# Reading the interface between a minibinder and a DUF2498 protein

The target is a DUF2498 family protein from Succinimonas, or possibly one domain of it: MTDTPDCEQSLHEEDFSENTECTGIFGSARPQKAPVSREEIIRMANEMIKKDWEYMDGMEVNDALQRDEAIVLRGEFFLDAQGLPTPKTNAVFNMFHRVSVELSRKYRIAQAPASPSDK

The starting design is an 80-residue helical minibinder: SMSKFEKIIYLLKLVEFLLGKEISLKIIEKFEDKVMEVAKNSKSDKEMRKGLKKLLKDFGIEVSPKKLDFFVQKIKQMMQ

The site spans a target helix bearing Asn90, Phe93, Asn94, His97 and Val101, and strands bearing Ala70, Val72 and the positively charged Arg67 and Arg74. One target loop adds the acidic Asp68 and Glu69, and another the hydrophobic Phe77, Leu79, Leu84 and Pro85. The binder lays its first helix across this surface, assisted by its second and fourth.

Every structure and effect on binding here is computed rather than measured, reflecting how a structure prediction model judges the interface. Each candidate mutates the running best, initially the starting design, and is compared with it.

## Candidate 1: Position 6

With leucine in place of Glu6, in the binder's first helix, the design ranks lower. The glutamate rests against target Val101, a seemingly good partner for leucine, yet the mutant cannot be placed reliably on the target. The acidic tip may matter in a way that this contact does not reveal.

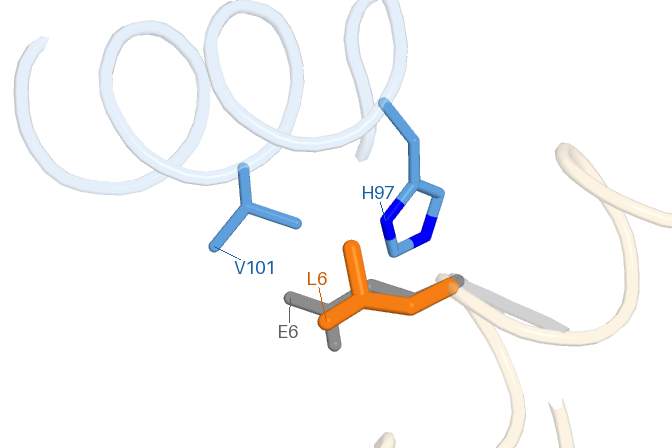
Leucine (orange) in place of Glu6 (gray), laid onto the earlier pose, with target His97 and Val101 in blue. Throughout, dashed lines are the polar contacts of just the one model drawn; the text follows the consensus of the predictions, so the two can differ.

## Candidate 2: Position 14

Phenylalanine in place of Leu14, further along that helix, weakens predicted binding. Leucine touches target Phe93, whereas the mutant has no dependable docked position. Aromatic rings can pair well, but this spot may lack room for another.

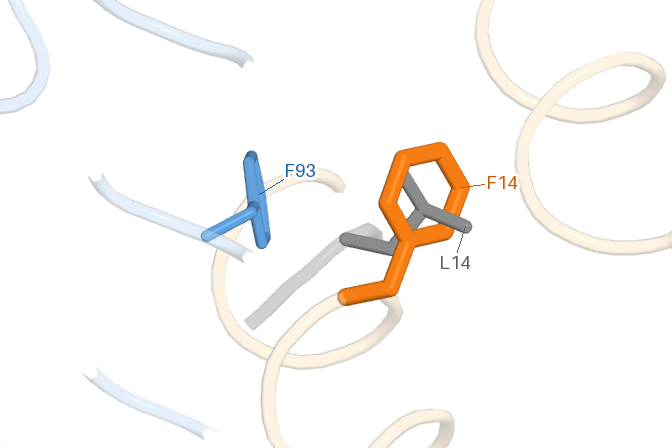
Phenylalanine in place of Leu14, beside target Phe93.

## Candidate 3: Positions 10 and 13

Lysine in place of Tyr10 and asparagine in place of Lys13, both in the first helix, leave the ranking about level. Lys10 keeps the tyrosine's contact with target His97 and adds Phe93, which Asn13 touches as the old lysine did.

Elsewhere, binder Glu6 and Glu16 gain salt bridges to target Arg105 and Arg67 respectively, while binder Leu25 loses Arg67. Gains and losses may cancel, and neither mutation is kept.

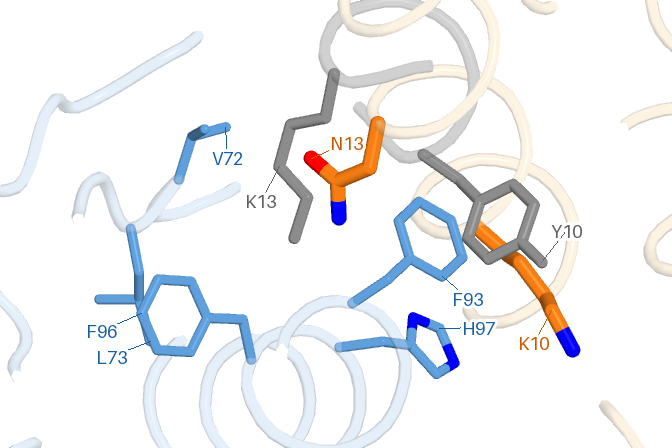
Lysine in place of Tyr10 and asparagine in place of Lys13, with target Val72, Phe93, Phe96 and His97.

## Candidate 4: Positions 2 and 9

Tyrosine in place of Met2, in the opening loop, together with tryptophan in place of Ile9, in the first helix, is inferior by the score. Met2 lies against target His97, and Ile9 against Ala70 and Val72. The mutant's placement is uncertain. Tryptophan could be too bulky to sit against the strand, but either mutation may be responsible.

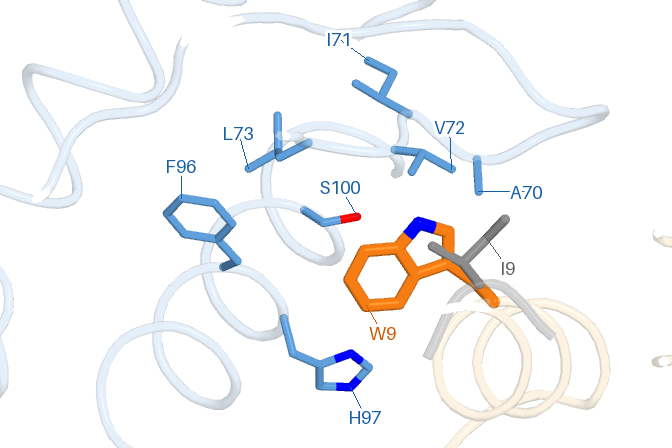
Tryptophan in place of Ile9, among target residues including Ala70, Val72, Phe96 and His97.

## Candidate 5: Position 2

Predicted binding is weaker with alanine in place of Met2. Methionine reaches from the binder's opening loop to target His97, and the alanine version finds no convincing fit. A lone methyl group is probably too short to cover that ring.

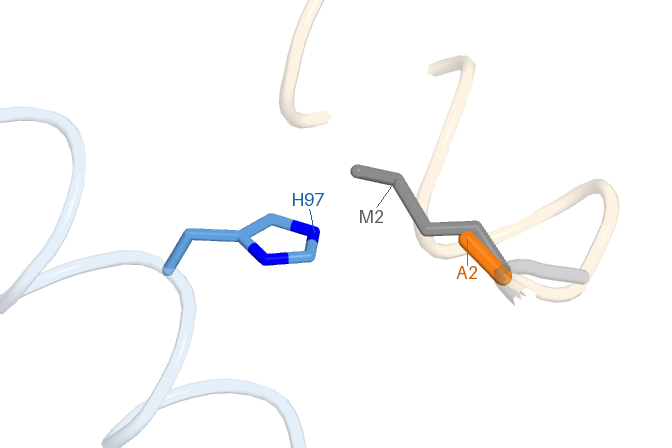
Alanine in place of Met2, laid onto the earlier pose beside target His97.

## Candidate 6: Positions 25 and 26

With tyrosine in place of Leu25 and asparagine in place of Lys26, in the second helix, the design ranks far higher. Where leucine meets target Arg67, tyrosine lies against Asp68 and Ala70. Asn26 grazes target Asp68, while the old lysine has no lasting partner.

The whole binder also shifts. Its Ile23 gains a backbone hydrogen bond to target Arg67, its Ile9 reaches Val101, and its Glu29 no longer sits near the similarly charged Asp68, although its Lys13 now approaches the positive Arg74. This reseating plausibly explains the gain, which cannot be assigned to either mutation alone. Both enter the running best.

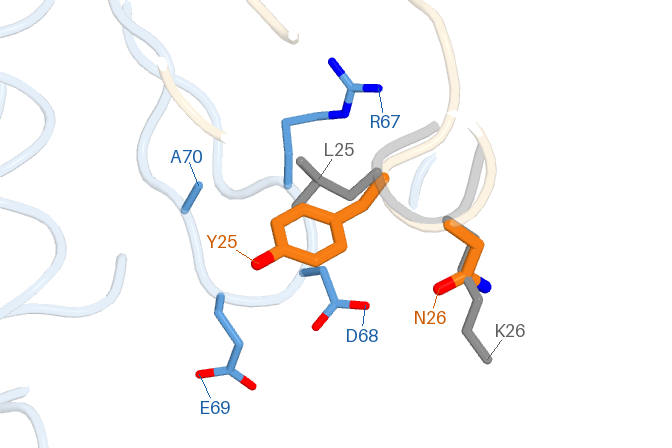
Tyrosine in place of Leu25 and asparagine in place of Lys26, with the old binder laid onto the new pose near target Arg67, Asp68, Glu69 and Ala70.

## Candidate 7: Positions 23 and 74

Valine in place of Ile23, in a loop, and glutamine in place of Lys74, in the fourth helix, make predicted binding much weaker. Valine preserves the backbone hydrogen bond to target Arg67. Lys74 hydrogen bonds to target Asn90 and Asn94 and leans on Phe93, but glutamine retains only Asn90.

New contacts elsewhere, including a hydrogen bond from binder Tyr10 to target Asn94, do not compensate. Position 74 looks the likelier cause, though this pair cannot prove it.

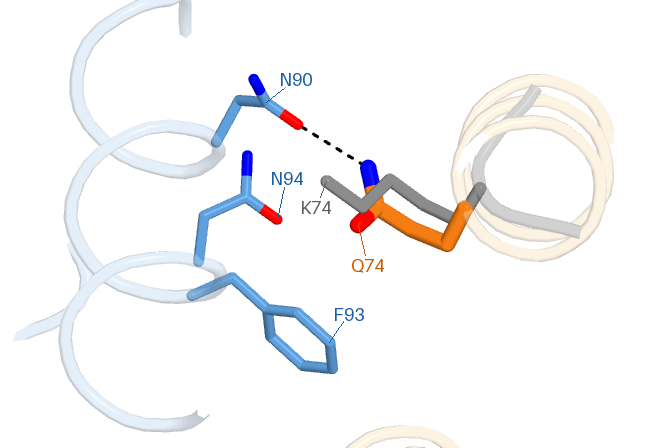
Glutamine in place of Lys74, with target Asn90, Phe93 and Asn94.

## Candidate 8: Position 74

On its own, glutamine in place of Lys74 is far inferior by the score. Again the bond to target Asn90 survives while the Asn94 and Phe93 contacts vanish, so this mutation is enough for a large loss. Lysine probably suits the spot because its long carbon chain can lie along the ring while its charged tip donates hydrogen bonds to the asparagines.

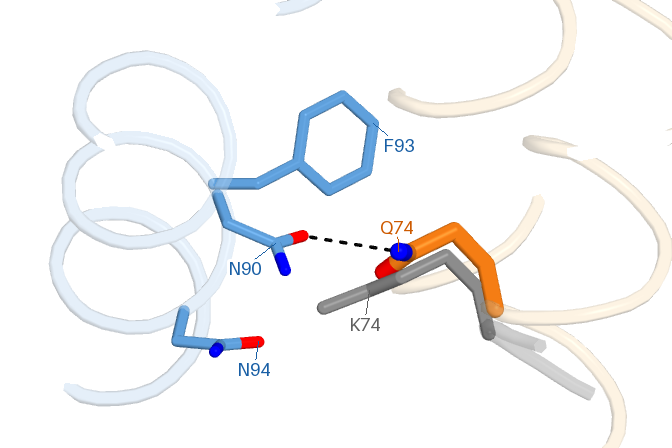
Target Asn90, Phe93 and Asn94 around glutamine in place of binder Lys74.

## Candidate 9: Positions 74 and 77

Combining glutamine in place of Lys74 with glycine in place of Gln77, a helical turn away, ranks far lower. Gln74 again holds only target Asn90, and glycine gives up Gln77's faint touch on Asn90 and Asn94. Binder Phe5 also loses target Ala70. Glycine may loosen the helix, but the mutation at 74 could account for the drop unaided.

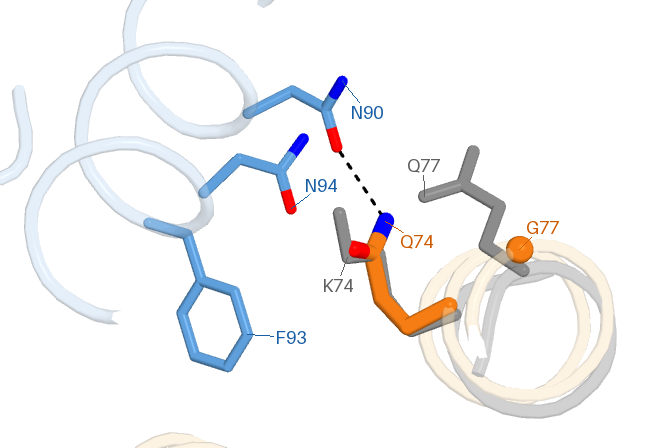
Glutamine in place of Lys74 and glycine in place of Gln77, opposite target Asn90, Phe93 and Asn94.

## Candidate 10: Position 67

Valine in place of Lys67, also in the fourth helix, gives weaker predicted binding. Lysine rests against target Leu84, which valine only brushes. Reach seems to count for more here than a wholly hydrophobic side chain, and valine is also less comfortable in a helix.

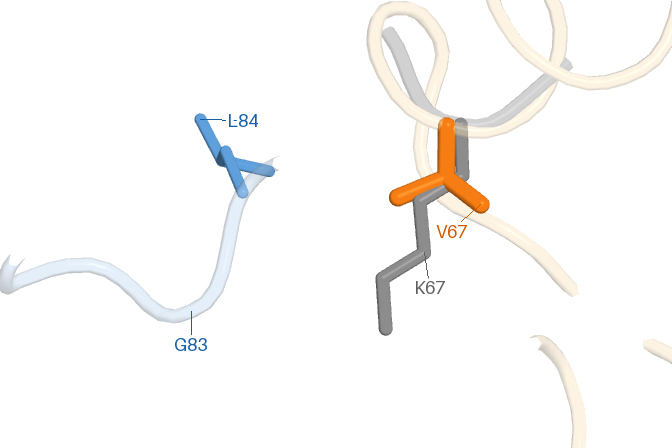
Valine in place of Lys67, near target Gly83 and Leu84.

## Candidate 11: Position 5

The design ranks much lower with valine in place of Phe5, early in the first helix. The ring spans target Glu69, Ala70 and Ser104, touching loop, strand and helix together. Without it, the prediction settles on no trustworthy arrangement, perhaps because valine is too small to fill that space.

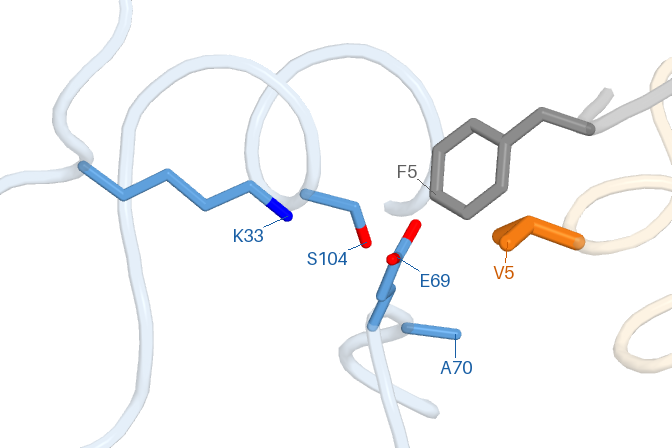
Valine in place of Phe5, with target Lys33, Glu69, Ala70 and Ser104.

## Candidate 12: Positions 4 and 16

Arginine in place of Lys4 plus aspartate in place of Glu16, both in the first helix, is far inferior by the score. Neither residue at position 4 engages the target consistently, and aspartate keeps glutamate's salt bridge to target Arg74. Binder Phe5 loses target Ala70, but the contacts do not readily explain so large a fall.

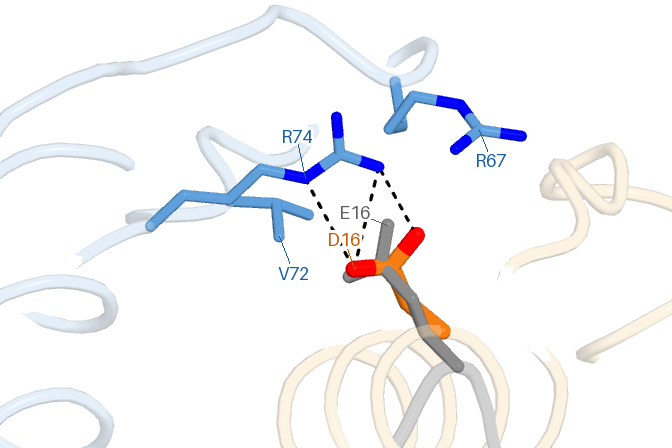
Aspartate in place of Glu16, with target Arg67, Val72 and Arg74.

## Candidate 13: Position 13

Methionine in place of Lys13, midway along the first helix, strengthens predicted binding. Lysine hydrogen bonds to the backbone of target Leu73 and touches Phe77 and Phe93, but sits near the positive Arg74. Methionine instead nestles among target Phe93, Phe96 and His97. Binder Leu12 also gains target Val72, and binder Glu16 a salt bridge to Arg67.

A flexible, nonpolar chain probably suits these rings while relieving repulsion. Asparagine also removed the charge in candidate 3 without a gain, hinting that packing matters, though another mutation accompanied it. Met13 joins the running best.

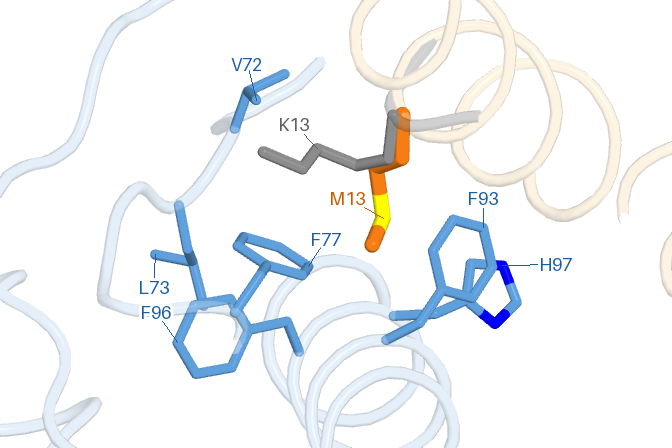
Methionine in place of Lys13, among target residues including Leu73, Phe77, Phe93, Phe96 and His97.

## Candidate 14: Positions 12 and 74

With glycine in place of Leu12, in the first helix, and glutamine in place of Lys74, predicted binding is far weaker. Glycine forfeits leucine's contacts with target Arg67 and Val72. Gln74 keeps target Asn90 and, this time, Phe93, but still loses Asn94. Binder Gln77 picks up a hydrogen bond to that asparagine without rescuing the design. Both mutations may contribute.

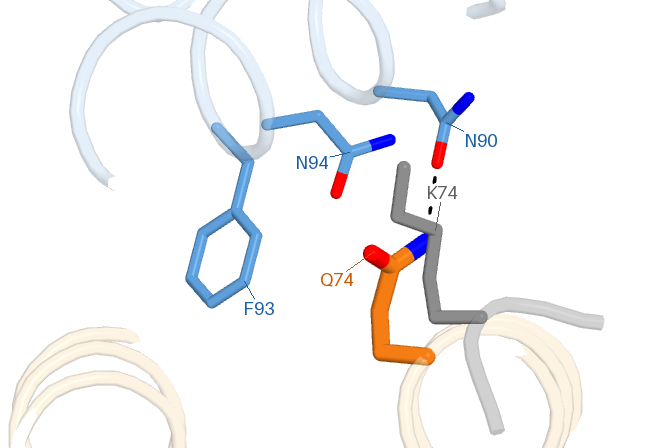
Glutamine in place of Lys74, facing target Asn90, Phe93 and Asn94.

## Candidate 15: Position 12

Taken alone, glycine in place of Leu12 ranks lower. No side chain remains to cover target Arg67 and Val72, and glycine may also make the helix less stable. The loss is milder than in candidate 14, suggesting that the mutation at 74 adds its own cost there.

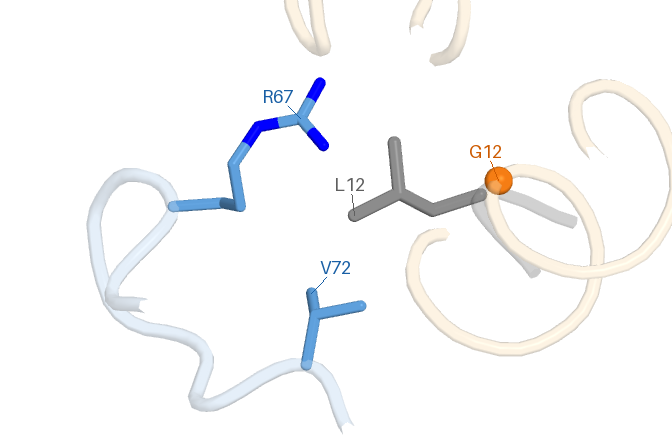
Glycine in place of Leu12, beside target Arg67 and Val72.

## Candidate 16: Positions 10 and 12

Pairing leucine in place of Tyr10 with glycine in place of Leu12 is inferior by the score. Leu10 maintains the tyrosine's contacts with target Phe93 and His97, while Gly12 again loses Arg67 and Val72. Binder Phe70 gains target Asn90 and Phe93, and binder Glu22 leaves Arg67. The drop resembles that from glycine alone, so Leu10 shows no clear effect of its own.

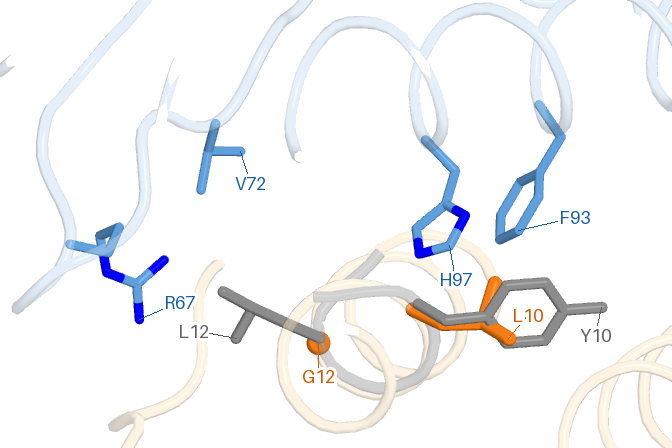
Leucine in place of Tyr10 and glycine in place of Leu12, with target Arg67, Val72, Phe93 and His97.

## Candidate 17: Positions 10 and 16

Leucine in place of Tyr10 and aspartate in place of Glu16 weaken predicted binding. Leu10 keeps target His97 but loses Phe93, which binder Phe17 and Phe70 now touch. Asp16 meets target Val72 and retains the Arg74 salt bridge, but loses the one to Arg67. Aspartate may be too short to serve both arginines, although its effect is not isolated.

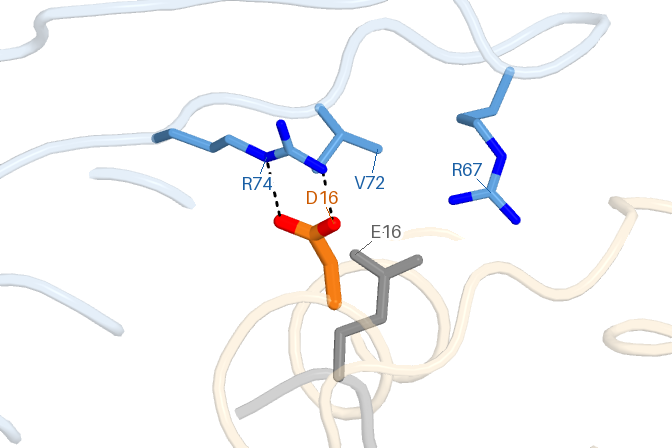
Target Arg67, Val72 and Arg74 around aspartate in place of binder Glu16.

## Candidate 18: Position 48

Leucine in place of Met48, in the third helix, leaves predicted binding essentially unchanged. Neither side chain has a regular partner on the target, which fits the result. Binder Tyr25 adds a contact with target Glu69 to no evident benefit, and the mutation is not kept.

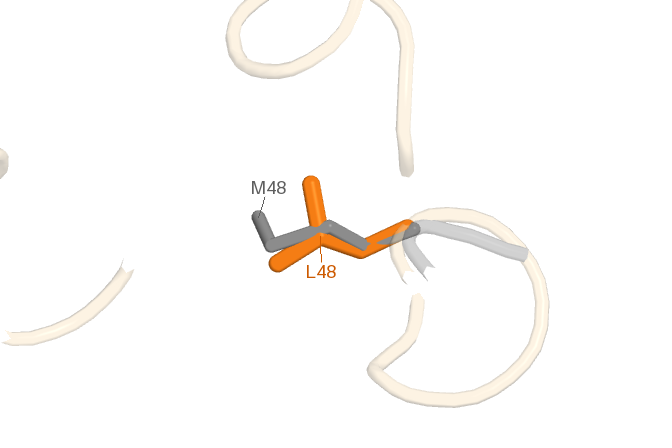
Leucine in place of Met48, with no target residue near enough to show.

## What this target wants from a binder

The best design overall is candidate 13, which carries Met13, Tyr25 and Asn26: SMSKFEKIIYLLMLVEFLLGKEISYNIIEKFEDKVMEVAKNSKSDKEMRKGLKKLLKDFGIEVSPKKLDFFVQKIKQMMQ

It ranks far higher than the start, and its interface is predicted with confidence.

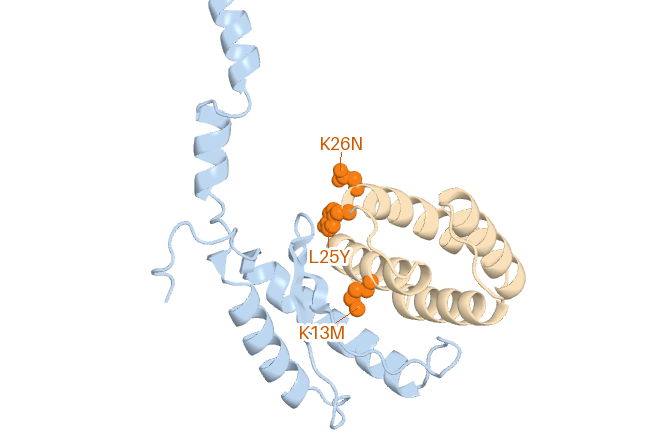
The final complex, with the target pale blue, the binder pale orange and side chains that differ from the start as orange spheres.

The predictions favor a largely hydrophobic face on the binder's first helix: a ring at position 5, leucines at 12 and 14, and a flexible nonpolar chain at 13 against target Phe93, Phe96 and His97. Binder Met2 extends this face, and Ile9, Tyr10 and Phe17 fill it out, though those three are never tested singly.

Around it, the predictions favor long side chains. Binder Lys74 has the clearest support, joining target Asn90, Phe93 and Asn94, while binder Lys67 reaches Leu84. Binder glutamates at 6, 16 and 22 complement the target's arginines. Tyr25 and Asn26 are favored as a pair beside the target's Asp68 loop.

The mutations to avoid, by these predictions, mostly shorten a contacting side chain: alanine at 2, valine at 5 or 67, glycine at 12 and glutamine at 74. Aspartate at 16 and tryptophan at 9 are suspect, but appear only in combinations. Extra hydrophobicity or bulk is no general remedy either, since leucine at 6 and phenylalanine at 14 both weaken predicted binding.